# A minibinder for a helical face of an OCH1-type mannosyltransferase

The site posed a problem of mixed chemistry: aromatic and aliphatic side chains lay among acidic and basic ones on a largely helical surface. A binder had to cover the nonpolar groups without stranding the charges away from water or a partner. The target was a bacterial protein, possibly a single domain, from the family of mannosyltransferase OCH1 and related enzymes.

Target sequence: MIPKIIHYCWFGRSPLSELTKQCIASWEKYCPEYKIIRWDENNVDLNSCSFVRQAYKEKKWAFVSDYVRLKVVNEYGGIYLDTDVELIKPLDDLLIYPAYIGL

Starting binder: EEELRLFFNILKDILVQLSPSKRRRNRRRVRREIARRLKNIKNEEYKEVIKEIAKEFFPEFAEFFEEVLEKN

Predicted structure:
Amino acid sequence: MIPKIIHYCWFGRSPLSELTKQCIASWEKYCPEYKIIRWDENNVDLNSCSFVRQAYKEKKWAFVSDYVRLKVVNEYGGIYLDTDVELIKPLDDLLIYPAYIGL
Amino acid sequence: EEELRLFFNILKDILVQLSPSKRRRNRRRVRREIARRLKNIKNEEYKEVIKEIAKEFFPEFAEFFEEVLEKN
């Protein structure tokens, strides 16, 4: 049904925070069969949309992430997790319910 | 800035919960949610951004987005 892909965004070219590393580790622990994809300046075309280009220029990382998460979920499917979300159980229990992903 | 975040929340909810075929079957409900969440968006620059993004992600509702935003 839903592809087993977890997407996250990290814009601004800064190192991952310790909290973010901890959250990603929980995703790997509880969802070992999921592919985890990081979206950042190295694999996103920030010039594809004037809104995103301007948001990045103004260092509005949240707007950049908002746009990119819509694009990648629409194109590839899967789920998006915010980098401050720590899992305590597998996501497979949640895939049969609507409206459950970290909003 | 807050107005655009509301729009992104609408799209996130719809994309997460409803496939394209389910969106067609629930067309009235989807239109109602769009109207409810966009009613306070008055900034003309944001309206243009929303129309552009709606055409990209929800072509089946793009005209309705325009109708709602034009009335604001």

The 72-residue binder met the target mainly through helices 1 and 3. A script made each variant from the incumbent, the best design up to that point. All structures and binding outcomes described here were computed, and none was measured.

## 1. V16F/Q17T

In binder helix 1, V16 rested against target I101, while Q17 grazed target P98 and A99. Predicted binding was unchanged, and the starting design remained the incumbent. F16 reached target L70 and V73 as well as I101, but T17 found no lasting partner and binder L4 lost target F51. Gains and losses may have cancelled.

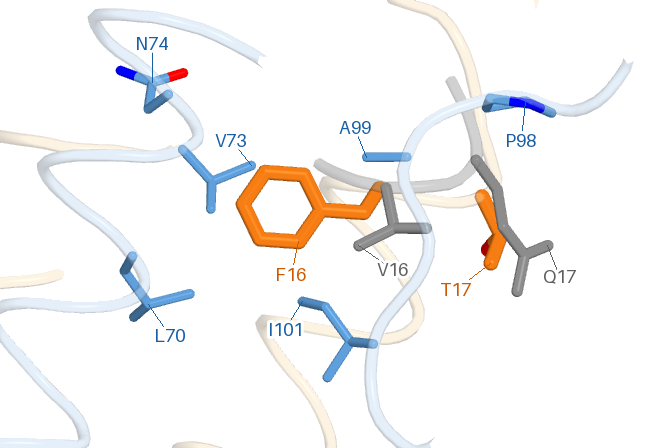
V16F/Q17T near target L70, V73, P98, A99 and I101, with old side chains gray, new ones orange and target residues blue. These views use one predicted model apiece and draw its polar contacts as dashes; the text counts only contacts that most of the models share.

## 2. V16F

This swap enlarged the valine beside target I101 while keeping binder Q17. Again, predicted binding was unchanged. F16 met target L70 and V73 instead of I101, and binder E1 gained a salt bridge to target K60. The ring seemed to offer no net advantage, with or without Q17T.

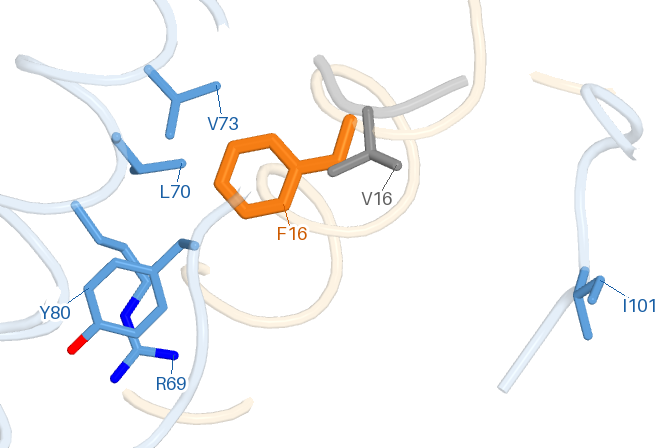
V16F beside target L70, V73 and I101.

## 3. E1T/Q17N

E1, in the binder's N-terminal loop, lay against target F63, and Q17 skimmed target P98 and A99. The pair of swaps was predicted to impair binding. No reliable bound arrangement emerged, so contacts could not explain the loss or assign it to either swap.

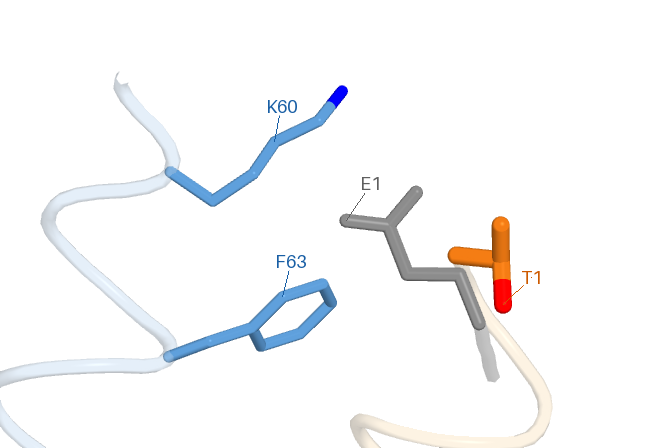
E1T beside target K60 and F63.

## 4. E1D

The binder glutamate next to target F63 was shortened by one methylene, keeping its charge. Predicted binding stayed about the same. D1 still touched F63 and formed a salt bridge with target K60. Exposed ion pairs compete with water, which may be why this one added little.

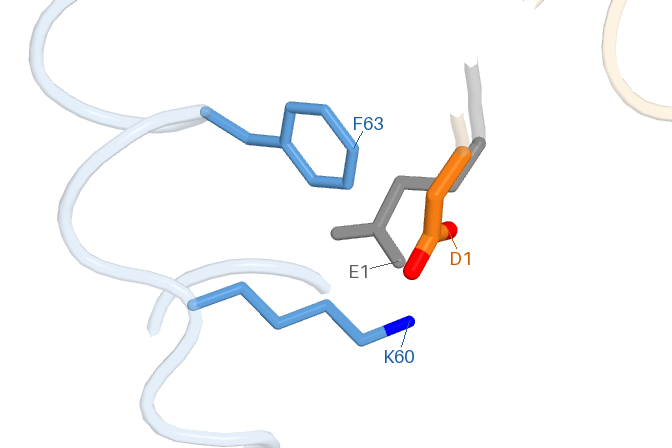
E1D beside target K60 and F63.

## 5. E1F/L4V

Binder E1 and L4 both touched target F63, and L4 also reached target F51. This variant was predicted to bind more weakly, and its placement on the target was uncertain. Valine is shorter than leucine and less suited to a helix, while phenylalanine removed a charge at the terminus. Either could have contributed.

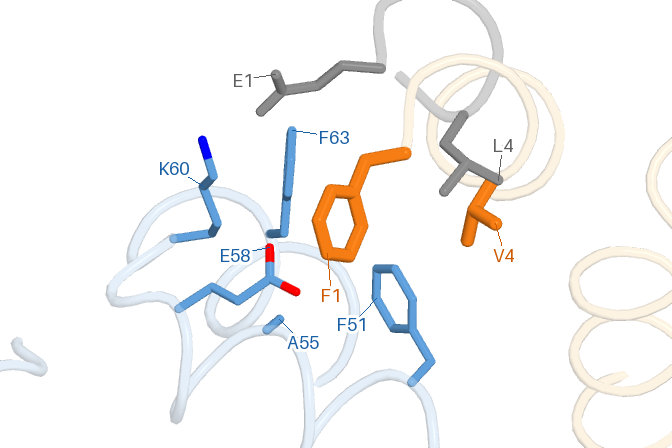
E1F/L4V near target F51, K60 and F63.

## 6. F8M

F8 in binder helix 1 sat among target F51, D66, Y67 and L70. Methionine reduced predicted binding, and the complex could not be modelled with confidence. A flexible chain probably filled this partly aromatic hollow less well than a flat, rigid ring.

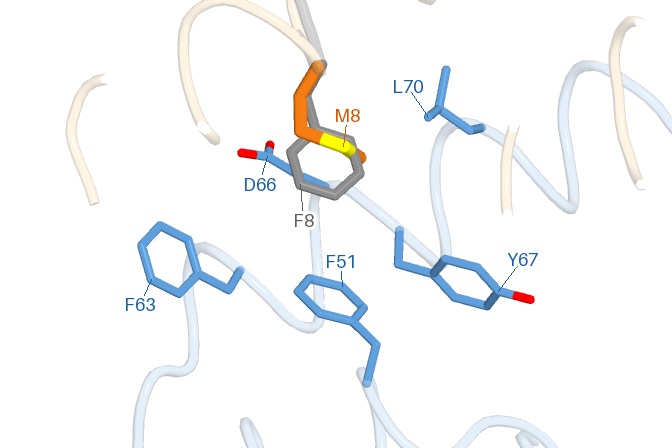
F8M among target F51, D66, Y67 and L70.

## 7. K12F/Q17T

K12 in binder helix 1 held its positive charge near that of target R69, while Q17 brushed target P98 and A99. The variant was predicted to bind more tightly and became the incumbent, carrying both swaps forward.

F12 settled against target R69, L70, V73 and Y80, whereas T17 made no persistent contact. Elsewhere, binder N9 gained a hydrogen bond to target R69, binder E1 a salt bridge to target K60, and binder R5 a contact with target A62. Replacing charge repulsion with nonpolar packing was a plausible explanation, although this variant did not separate the swaps.

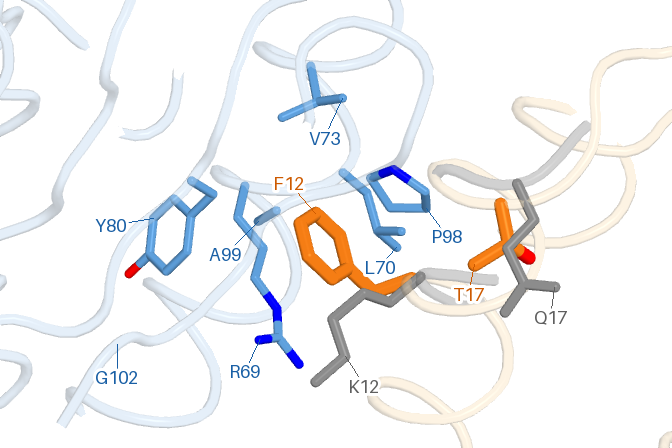
K12F/Q17T near target R69, L70, V73, Y80, P98 and A99.

## 8. L15F

In the new incumbent, L15 of helix 1 lay across target L70, V73 and N74. Predicted binding was unchanged with phenylalanine, so leucine stayed. F15 retained target L70 and N74 but lost V73. The extra bulk appeared to be tolerated in this background without adding useful packing.

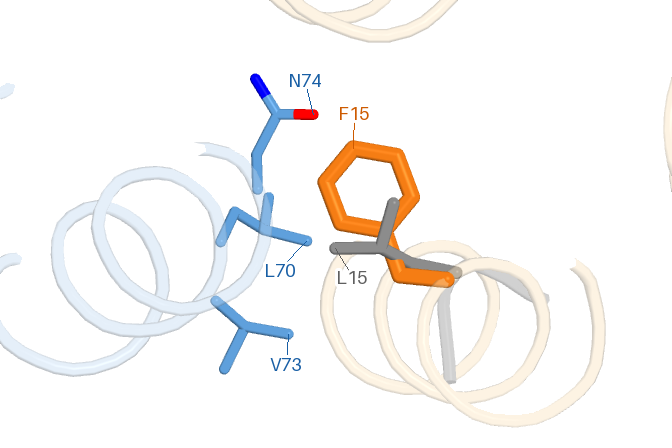
L15F beside target L70, V73 and N74.

## 9. F12R

Arginine replaced the binder ring that touched target R69, L70, V73 and Y80. The swap was predicted to impair binding. R12 kept only target R69, bringing like charges together. Binder N9 lost its hydrogen bond to that arginine, and binder R5 lost target A62. Repulsion and lost nonpolar contact probably both mattered, which supported the reading of variant 7.

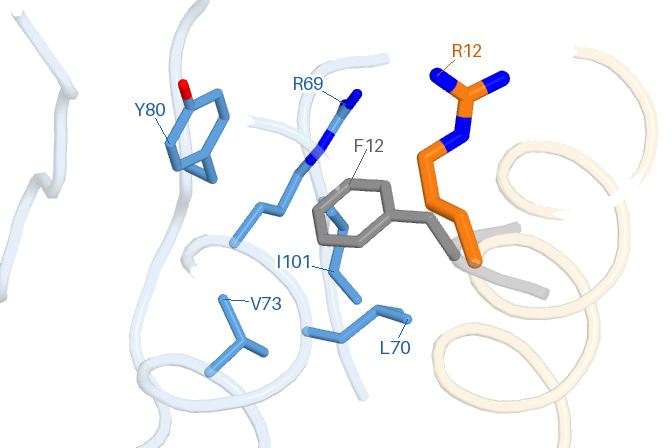
F12R among target R69, L70, V73 and Y80.

## 10. V16L

Binder V16 now made only glancing contact with target V73. Leucine left predicted binding essentially unchanged and was not kept. L16 reached target Y100, while binder R5 lost target A62. As with phenylalanine, a larger side chain here found new neighbours without evident benefit.

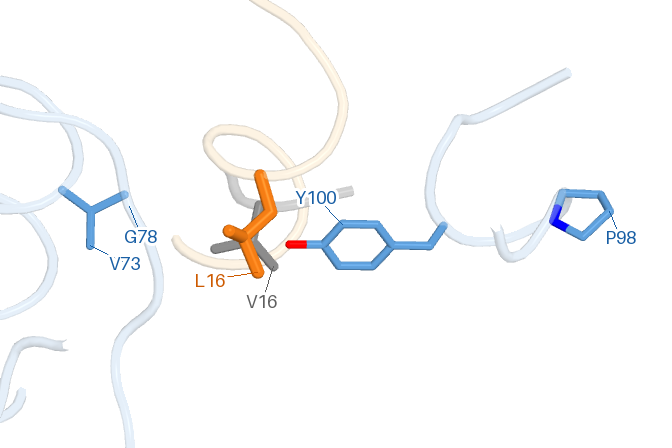
V16L near target V73, P98 and Y100.

## 11. F8M/F12E

Binder F8 contacted target F51, D66 and L70, and binder F12, a helical turn away, covered target R69, L70, V73 and Y80. Predicted binding was greatly reduced, with no dependable model of the complex. Glutamate might in principle have paired with R69, but any such benefit apparently could not offset removing both rings. Its own effect remained unknown, since F8M had already been unfavorable alone.

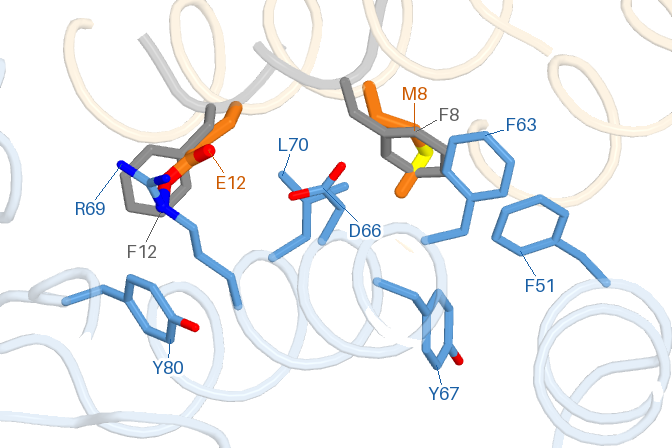
F8M/F12E among target F51, D66, R69, L70 and Y80.

## 12. L11A

L11 in binder helix 1 leaned on target L70. Trimming it to alanine was predicted to improve binding, and this variant became the incumbent. A11 still touched L70, and binder R5 lost target A62, so the contacts did not explain the gain. Alanine may have eased crowding around L70 or favored the helix.

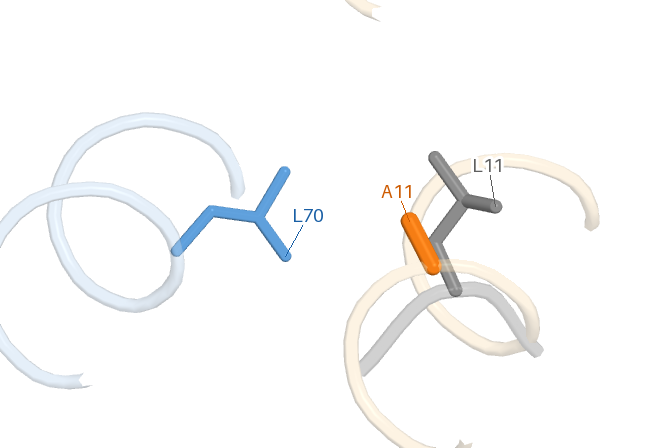
L11A beside target L70.

## 13. E1D/E56V

Binder E1 only grazed target F63. E56, in binder helix 3, lay against target Y67, hydrogen-bonded to it and formed a salt bridge with target K71. The variant was predicted to bind more weakly. D1 rested on target F63, but V56 had no stable contact with the target. Because E1D alone had been neutral in an earlier background, losing the carboxylate at position 56 was the likelier cause.

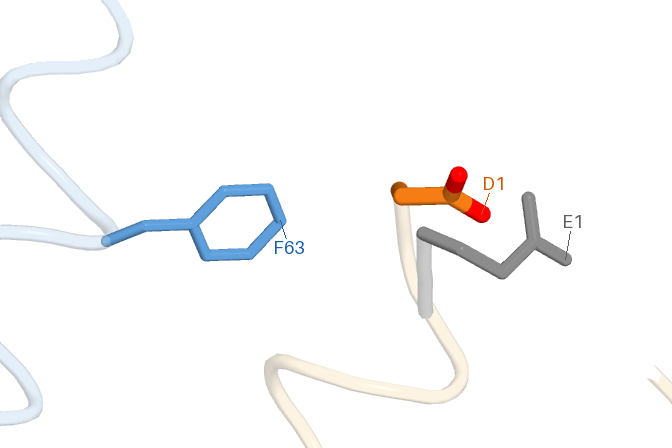
E1D beside target F63.

## 14. L15F

This swap recurred with A11 in the binder, where L15 touched target L70 and N74. This time predicted binding was sharply reduced. F15 kept those neighbours and added target V73, and binder V16 reached target Y100, so the contacts offered no explanation. Only L11A distinguished this variant from variant 8, which suggested that the positions were coupled. Perhaps alanine let the helix sit in a way that left less room for a ring.

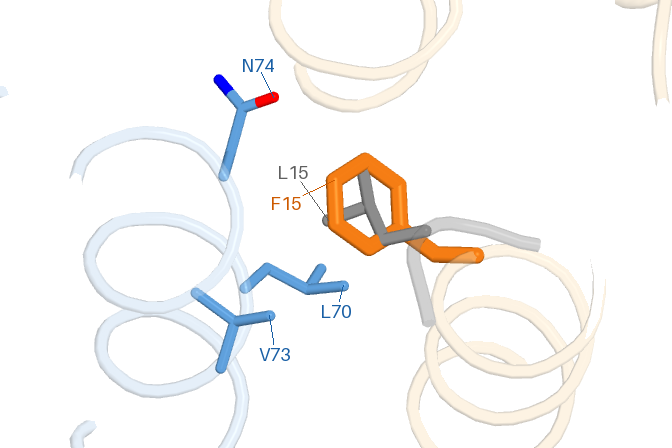
L15F near target L70, V73 and N74.

## 15. I10L

I10 in binder helix 1 had no consistent contact with the target. Its isomer leucine was predicted to improve binding greatly, and the variant took over as incumbent. L10 did not engage the target either, so the effect was presumably indirect. Leucine lacks isoleucine's β-branch and may have stabilized the helix or its fit within the binder.

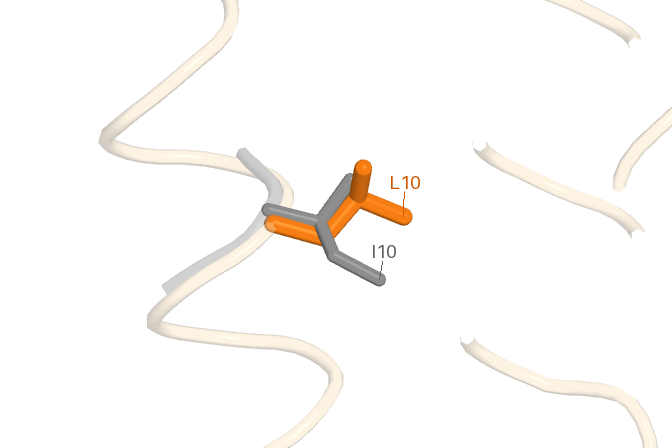
I10L, with no target residue near enough to be drawn.

## 16. F12L

Binder F12 lay against target R69, L70, V73 and Y80. With leucine there, the binder was predicted to bind more weakly. L12 kept the other neighbours but missed Y80. The hydrogen bond from binder N9 to target R69 also disappeared, as did the contact between binder I53 and target Y67. Nonpolar character alone seemed unable to replace the ring's reach and flat face.

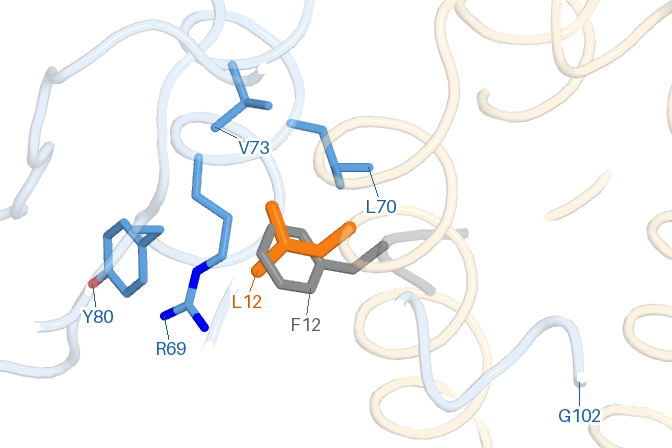
F12L among target R69, L70, V73 and Y80.

## 17. F57L

F57 in binder helix 3 spanned target Y67, L70, K71 and N74. Leucine was predicted to impair binding severely, and the incumbent stood. L57 retained only target L70 and N74. Binder E56 came to rest against target K71 but lost its hydrogen bond and packing with target Y67, and binder I53 lost target F51. The ring probably both covered this patch and helped seat helix 3.

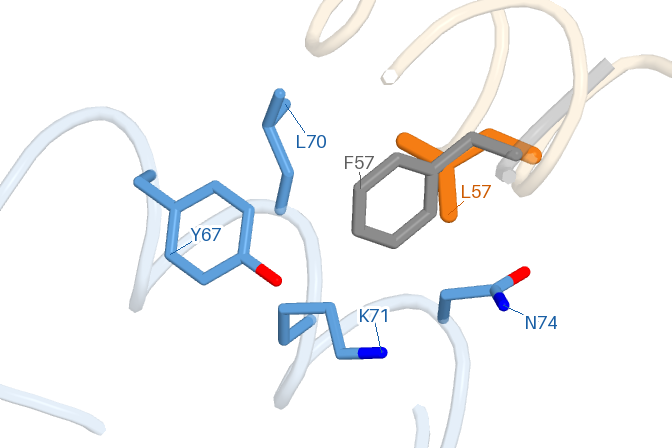
F57L among target Y67, L70, K71 and N74.

## The resulting design and what the target favors

The best design was variant 15, carrying I10L/L11A/K12F/Q17T. It was predicted to bind much more tightly than the start, and its interface was modelled with confidence.

Final binder: EEELRLFFNLAFDILVTLSPSKRRRNRRRVRREIARRLKNIKNEEYKEVIKEIAKEFFPEFAEFFEEVLEKN

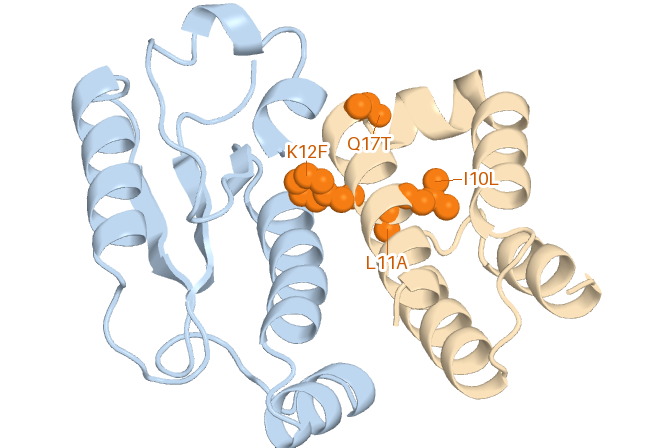
The final complex, with the target pale blue, the binder pale orange and the side chains changed by I10L/L11A/K12F/Q17T as orange spheres.

The predictions favored aromatic rings at binder positions 8, 12 and 57, gathered around target L70. From there, F8 extended to target F51 and Y67, F12 to target R69, V73 and Y80, and F57 to target Y67, K71 and N74. Methionine at 8 and leucine at 12 or 57 each reduced predicted binding despite being nonpolar.

Polar partners bordered this core. An acid at binder position 56 appeared to suit target Y67 and K71. Binder R5 paired with target D66, and binder N9 with target R69, though neither was varied. Binder L4, V49 and I53 covered target F51, but none was tested alone.

Within helix 1, the predictions favored leucine at 10, alanine at 11 and, alongside that alanine, leucine at 15. Extra bulk at 16 and a shorter acid at the N-terminus brought no predicted gain. The changes they argued against were a positive charge at binder position 12, a ring at 15 in the presence of A11, and the loss of any of the core phenylalanines.